How do you grip a surface that is part grease and part charge? This site, on a bacterial protein of the nuclear transport factor 2 family, mixes aromatic and aliphatic side chains with glutamates and arginines. A binder has to cover the first group without stranding the second away from water.

The target sequence is: MDPLARLTALADIANLVARRCRSLDAQDWDGYAACHTSDVVSWAIGSEQGVEEPTRGIEAVVAFLREQLAGATTVHHVHSPEISLTTDATARGTWAMEDRLWWTADGQERWLHGFGHYEETYEKHDGHWLIASRRLVRTRVDRG

Our binder is a nanobody, numbered sequentially along its chain, and it starts as: EVQLVESGGGLVQAGGSLRLSCVASGITFRRSLMAWYRQPPGNERDWVATIGGGITKYADSVKGRFTVSRDNAKNTLYLQMNSLEPEDTATYYCWDWWDDIWGQGTLVTVSS

Folding the sequences together gives this model.
């Protein structure tokens, strides 16, 4: 693969993932959906938490997130990517990530601070990269 | 504070049915991402079913036989268990993802 084309793909995938995190935290569900293939495969929580069957399709993923995050404030930050092109139009990536969630329960603010990695695949469609699969692998969750 | 209390366990013959209940007390049952787990005698806790956010998921060993549901007005999670087999014998626990809270469990014994 041409080195410039490779570097451009890595930069475009990094921007894609950053845009997904921003759209998620803004609860911009149209923007969130636009980051993914229509047939995206997503584990709603980490597979180590017992949910072995993924959610399939971007409409179902958005419906789940919209319900679970309603009324919450979220911050999702990702960093330290390891991105590999598998073909000119396919790639995979592992991102260190952390999230912080706040919500109200019984008149009290509750919070969650999670740590882990996203394991993802990407597909290039009509000249732009989309997220095709996503699994969150949790290493730690703090709550209060 | 979220507290979870399971009930409905008991002795049942193979092929029979039971319905388990998990009554939750706490903040926002609508938000809850909840699951059933089971611990067979002398074994580790295994995932059974999950419900929340408009989804339900099942372990392969229970698909078609078990149904998870909830009644938000009663803050109650249910597990309908049909076509029970001796391998379903376990203590069944409910669990809430948001608060990482487990119930105390209810014992189900399926006799052959």

Every structure and every shift in binding here comes from computation, not experiment. Each round makes substitutions in the best binder so far, which we call the parent.

We begin with R31L + W98F. The binder's Arg31, in CDR1, hydrogen-bonds to the target's Gln68 and Ala70. Trp98, in CDR3, lies against target Gln68, Leu101 and Trp103, with hydrogen bonds to Gln68 and, through its backbone, Arg143. Predicted affinity decreases. No reliable pose emerges, and although both substitutions remove side-chain hydrogen-bond donors, this pair cannot tell us which matters.

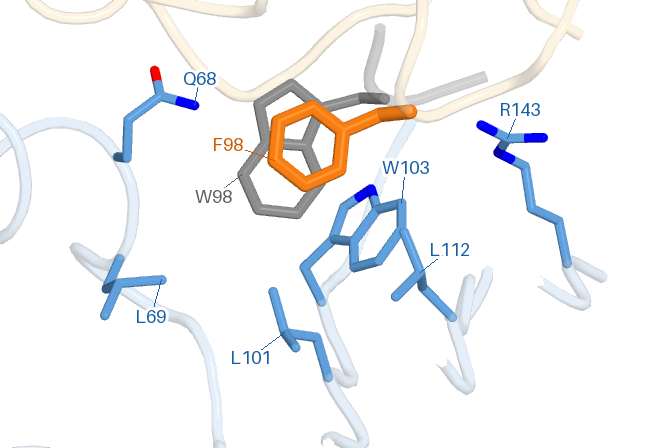
W98F near target Gln68, Leu101 and Trp103, with the old side chain in gray, the new in orange and the target's residues in blue. Only one of the repeated predictions is pictured each time, with dashes for its possible hydrogen bonds; the discussion ignores those that don't recur across predictions.

Next is S32D + L33W, both in CDR1. Ser32 only grazes the target's Gln68, while Leu33 rests on target Ile45 and Phe64. Predicted binding is much weaker. The binder cannot be placed with confidence; the bulky indole may not fit, or the new acid may be unwelcome near target Glu67.

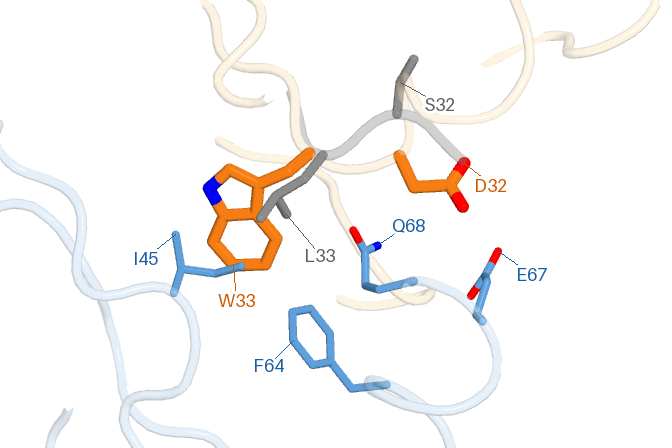
S32D + L33W with target Ile45, Phe64, Glu67 and Gln68.

Round three tries G53L + D99Q. The backbone of Gly53, in CDR2, hydrogen-bonds to the target's Glu67, and Asp99, in CDR3, forms a salt bridge with target Arg110. The result is a large decrease in predicted affinity. With the pose uncertain, we cannot divide the loss between replacing a flexible glycine and neutralizing the acid.

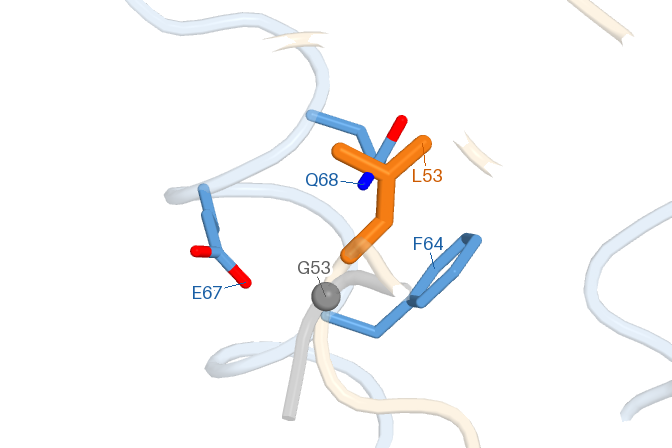
G53L near target Phe64, Glu67 and Gln68, with the variant laid onto the parent's pose.

Now take W98F alone, at the tryptophan that spans the target's Gln68, Leu101 and Trp103. Predicted binding is weaker, and again there is no dependable pose. Phenylalanine is aromatic, but it is smaller and lacks the indole NH, so aromatic character alone is probably not enough here.

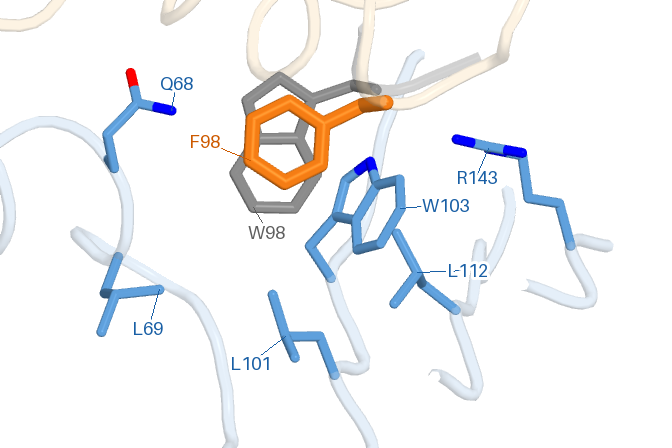
W98F with target Gln68, Leu69, Leu101 and Trp103.

In G53K + W98L, lysine replaces the glycine whose backbone meets target Glu67, and leucine replaces the tryptophan on target Leu101 and Trp103. Predicted affinity decreases. A lysine might in principle pair with Glu67, but the modelled complex is too uncertain to show whether it does.

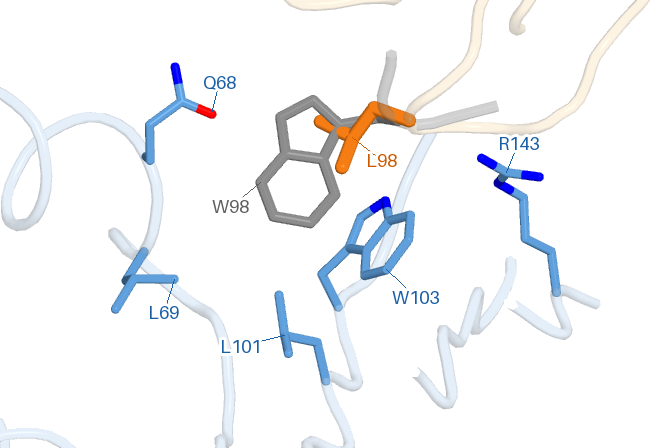
W98L with target Gln68, Leu101, Trp103 and Arg143.

Round six brings L33S + K57E. Leu33 covers the target's Ile45 and Phe64, and Lys57, in CDR2, lies along target Glu53. Predicted binding becomes far weaker, with no trustworthy pose. Serine could leave the hydrophobic patch uncovered, and glutamate could repel Glu53; either might be responsible.

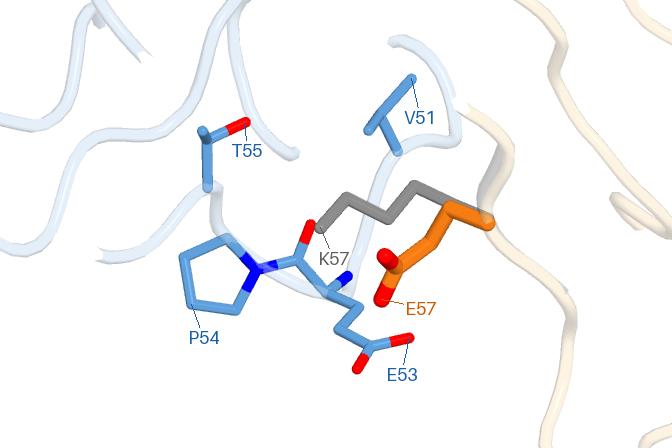
K57E near target Val51, Glu53 and Thr55, with the variant laid onto the parent's pose.

What about W98L by itself, removing the indole from target Gln68, Leu101 and Trp103? Predicted affinity decreases, and the placement is again unresolved. This substitution could therefore account for the loss seen with G53K + W98L. Since both leucine and phenylalanine fall short, the position seems to need tryptophan's breadth, its hydrogen bond, or both.

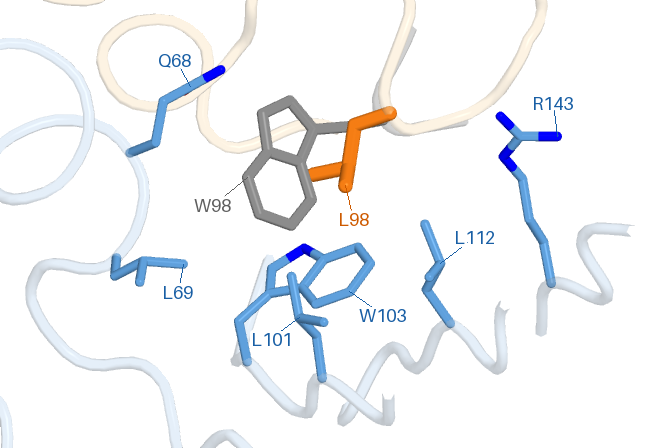
W98L with target Gln68, Leu69, Leu101 and Trp103.

Then comes R31W + W95S. Arg31 makes its hydrogen bonds to target Gln68 and Ala70, whereas Trp95, at the base of CDR3, only brushes target Gln49. The pair gives weaker predicted binding and no clear pose. Losing the arginine's polar contacts may matter, but Trp95 could also be supporting its own loop.

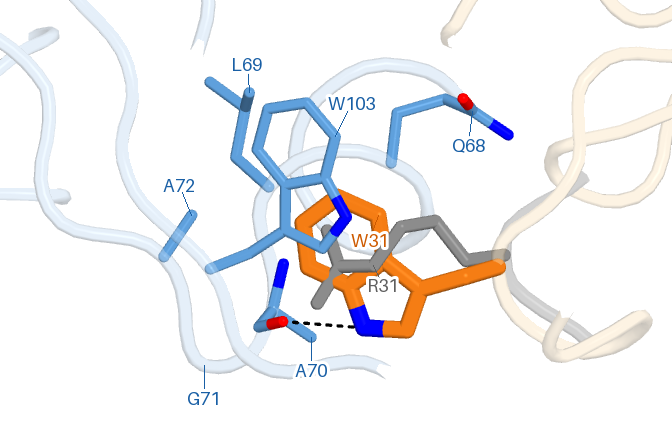
R31W with target Gln68, Ala70, Gly71 and Trp103.

Round nine is G53W + W97Q. Gly53 has its backbone bond to target Glu67. Trp97, in CDR3, contacts target Ile45 and Leu112, and its backbone bonds to target Arg143. Predicted affinity is essentially unchanged. The binder, however, sits differently: Trp53 leans on target Phe64, while Gln97 touches target Glu52 and hydrogen-bonds to Ser47 and the Glu53 backbone. One set of contacts seems to have been traded for another, and the starting design remains the parent.

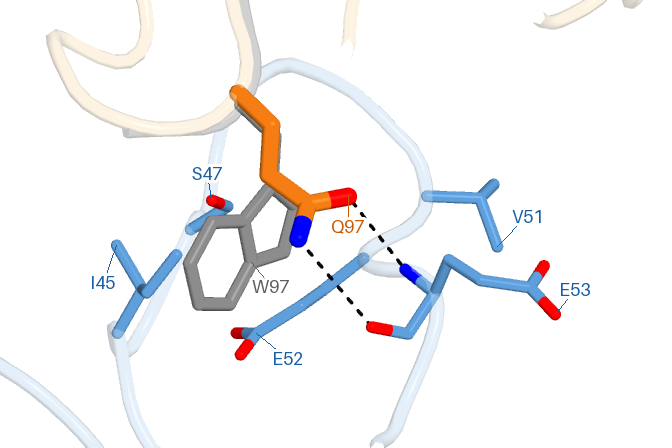
W97Q near target Ser47, Glu52 and Glu53, with the old binder laid onto the new pose.

Now consider K57L, at the lysine lying along the target's Glu53. Predicted affinity increases greatly. Leu57 still lies against Glu53, and the backbone of the binder's Tyr58 gains a hydrogen bond to that glutamate. The lysine was making no salt bridge there, so a compact nonpolar side chain may pack as well while helping the neighboring backbone settle into place. K57L is carried forward.

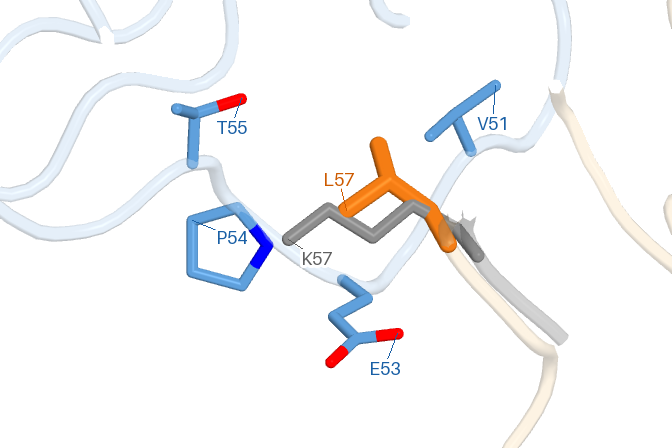
K57L with target Val51, Glu53, Pro54 and Thr55.

On this parent we try L33M, changing the leucine over target Ile45 and Phe64. Predicted binding is much weaker. Met33 keeps both contacts and adds a backbone hydrogen bond to target Gln68, so the contacts do not explain the loss. Perhaps leucine's branched shape fits in a way that a flexible chain cannot.

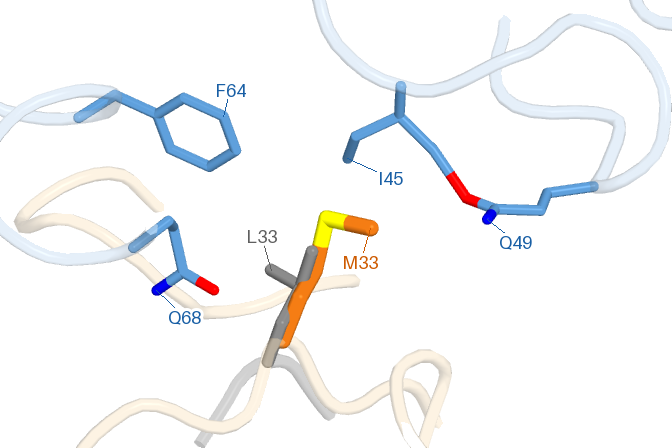
L33M with target Ile45, Gln49, Phe64 and Gln68.

Round twelve combines I55L + D99Y. Ile55, in CDR2, touches the target's Phe64, and Asp99 has its salt bridge to target Arg110. Here predicted binding is stronger. Leu55 reaches target Thr55 as well as Phe64, while Tyr99 lies on target Ala105 and Arg110 and hydrogen-bonds to Asp106. Elsewhere, the binder's Trp97 picks up target Gln49, and Arg31 loses its packing on target Trp103. Broader coverage plausibly outweighs the lost salt bridge, though neither substitution can claim the gain alone. Both join the parent.

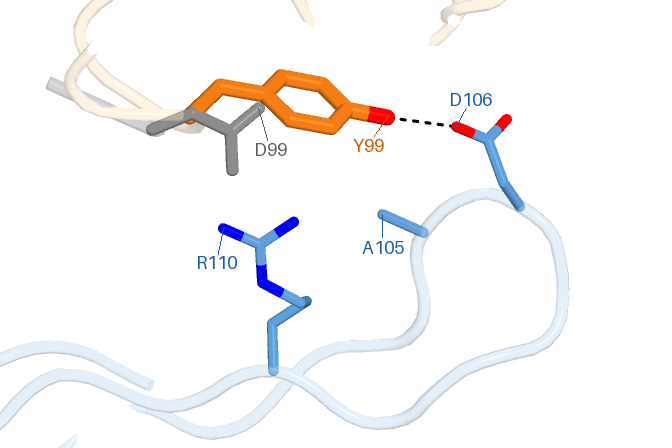
D99Y with target Ala105, Asp106 and Arg110.

Next we have L33Y + D100Q. Leu33 occupies the hydrophobic patch at target Phe64, and Asp100, in CDR3, both packs against target Arg143 and forms a salt bridge with it. Predicted affinity decreases sharply, leaving no credible pose. The ring may be too large for that patch, and the amide cannot balance the arginine's charge.

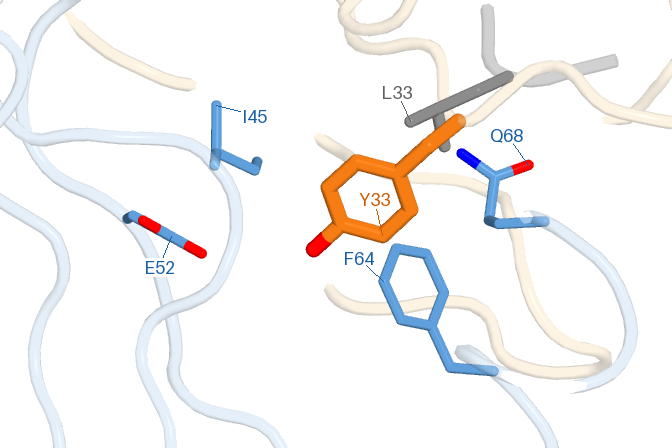
L33Y with target Ile45, Glu52, Phe64 and Gln68.

With L33N + Y99I, we change the leucine on target Ile45 and Phe64 and the tyrosine at target Ala105, Asp106 and Arg110. Far weaker binding is predicted. Asn33 merely skims target Gln49 and Gln68, and Ile99 scarcely reaches target Arg110 and Arg143. The binder's Trp97 gains a hydrogen bond to target Glu48, but that apparently cannot make up for the packing lost at both positions.

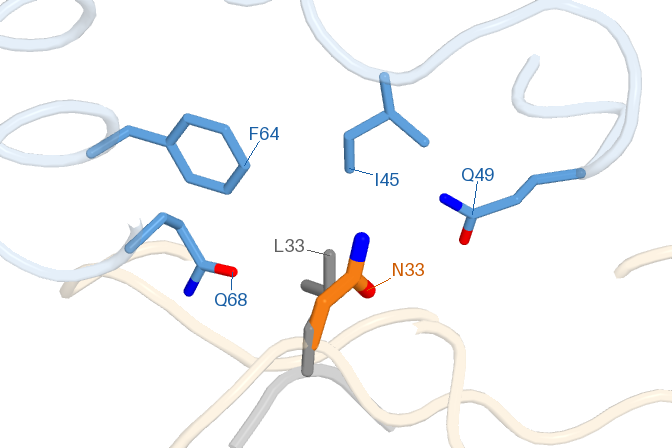
L33N with target Ile45, Gln49, Phe64 and Gln68.

Round fifteen tests G54R + W97F. The backbone of Gly54, in CDR2, hydrogen-bonds to target Glu67. Trp97 now sits against target Gln49 and Leu112, with its backbone bond to Arg143. Predicted affinity increases. Phe97 keeps those contacts and also packs against Arg143, whereas Arg54 has only glancing contact with Glu67. The smaller ring may seat better, or the positive charge may suit this acidic region from a distance. We cannot separate the two, and both are kept.

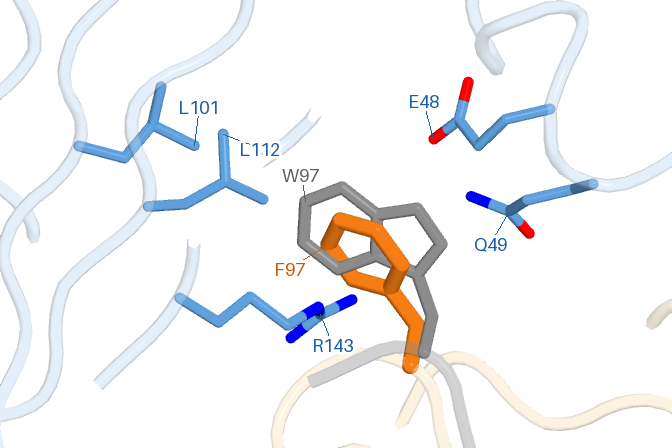
W97F with target Gln49, Leu112 and Arg143.

G52Q puts a side chain on a CDR2 glycine that lightly touches target Phe64, Glu67 and Gln68. Predicted binding is much weaker. Gln52 contacts target Ile45 and Phe64 and hydrogen-bonds to the Glu53 backbone, but the pose shifts. The binder's Phe97 and Trp98 gain contacts with target Arg138 and Leu112, respectively. Meanwhile, framework Tyr37 loses its hydrogen bond to target Gln49, and framework Trp47 comes off target Gly50 and Glu52. There is probably no room for glutamine without displacing the binder.

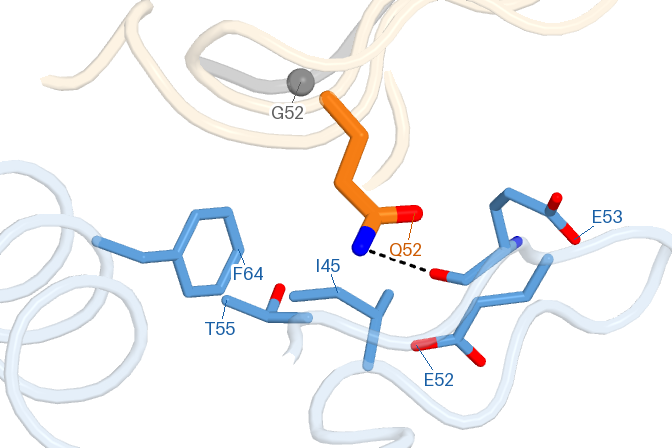
G52Q near target Ile45, Glu53 and Phe64, with the old binder laid onto the new pose.

Now take D100Q alone, at the aspartate paired with the target's Arg143. Predicted affinity decreases. Gln100 touches target Val141 and Arg143, but the salt bridge is gone, and the binder's Phe97 loses its hold on target Gln49 and Arg143. New contacts from binder Trp47 to target Glu53, and from the Tyr99 backbone to Arg143, do not compensate. The charge pair probably helps hold CDR3 in position, so Asp100 stays.

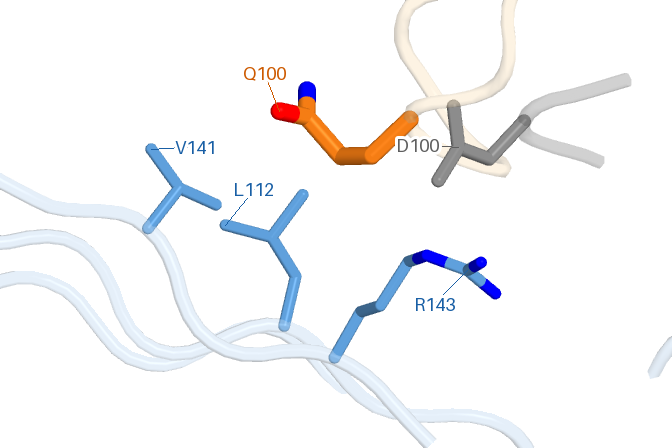
D100Q with target Leu112, Val141 and Arg143.

The best design overall carries G54R + I55L + K57L + W97F + D99Y. Its modelled interface is confident, and its predicted binding is far stronger than that of the starting nanobody.

Its sequence is: EVQLVESGGGLVQAGGSLRLSCVASGITFRRSLMAWYRQPPGNERDWVATIGGRLTLYADSVKGRFTVSRDNAKNTLYLQMNSLEPEDTATYYCWDFWYDIWGQGTLVTVSS

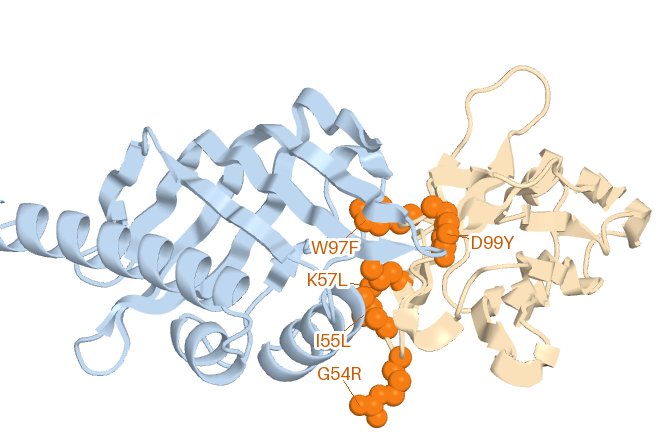
The final complex, with the target in pale blue, the binder in pale orange and the side chains that differ from the start as orange spheres.

So what does this target want? The predictions favor tryptophan at binder position 98, bridging the target's helical Gln68 and Leu69 and its strand residues Leu101 and Trp103. They favor leucine at 33, over target Phe64, and an acid at 100, paired with target Arg143. They also favor leucine at 57, against target Glu53, which the binder's Tyr58 backbone and Lys63 engage with polar contacts.

Support for Leu55, Tyr99, Arg54 and Phe97 comes only in pairs. It points to nonpolar cover for target Thr55 and Phe64, and to aromatic rings by target Ala105 and at Gln49, Leu112 and Arg143. The binder's Arg31 keeps a hydrogen bond to target Ala70, and framework Tyr37 and Trp47 cover the target from Gln49 to Glu52.

The predictions argue against shrinking the binder's Trp98, neutralizing Asp100, adding bulk at Gly52, or replacing Leu33, even with something as similar as methionine. A new contact seems to help here only when the binder can keep its hold on the rest of the site.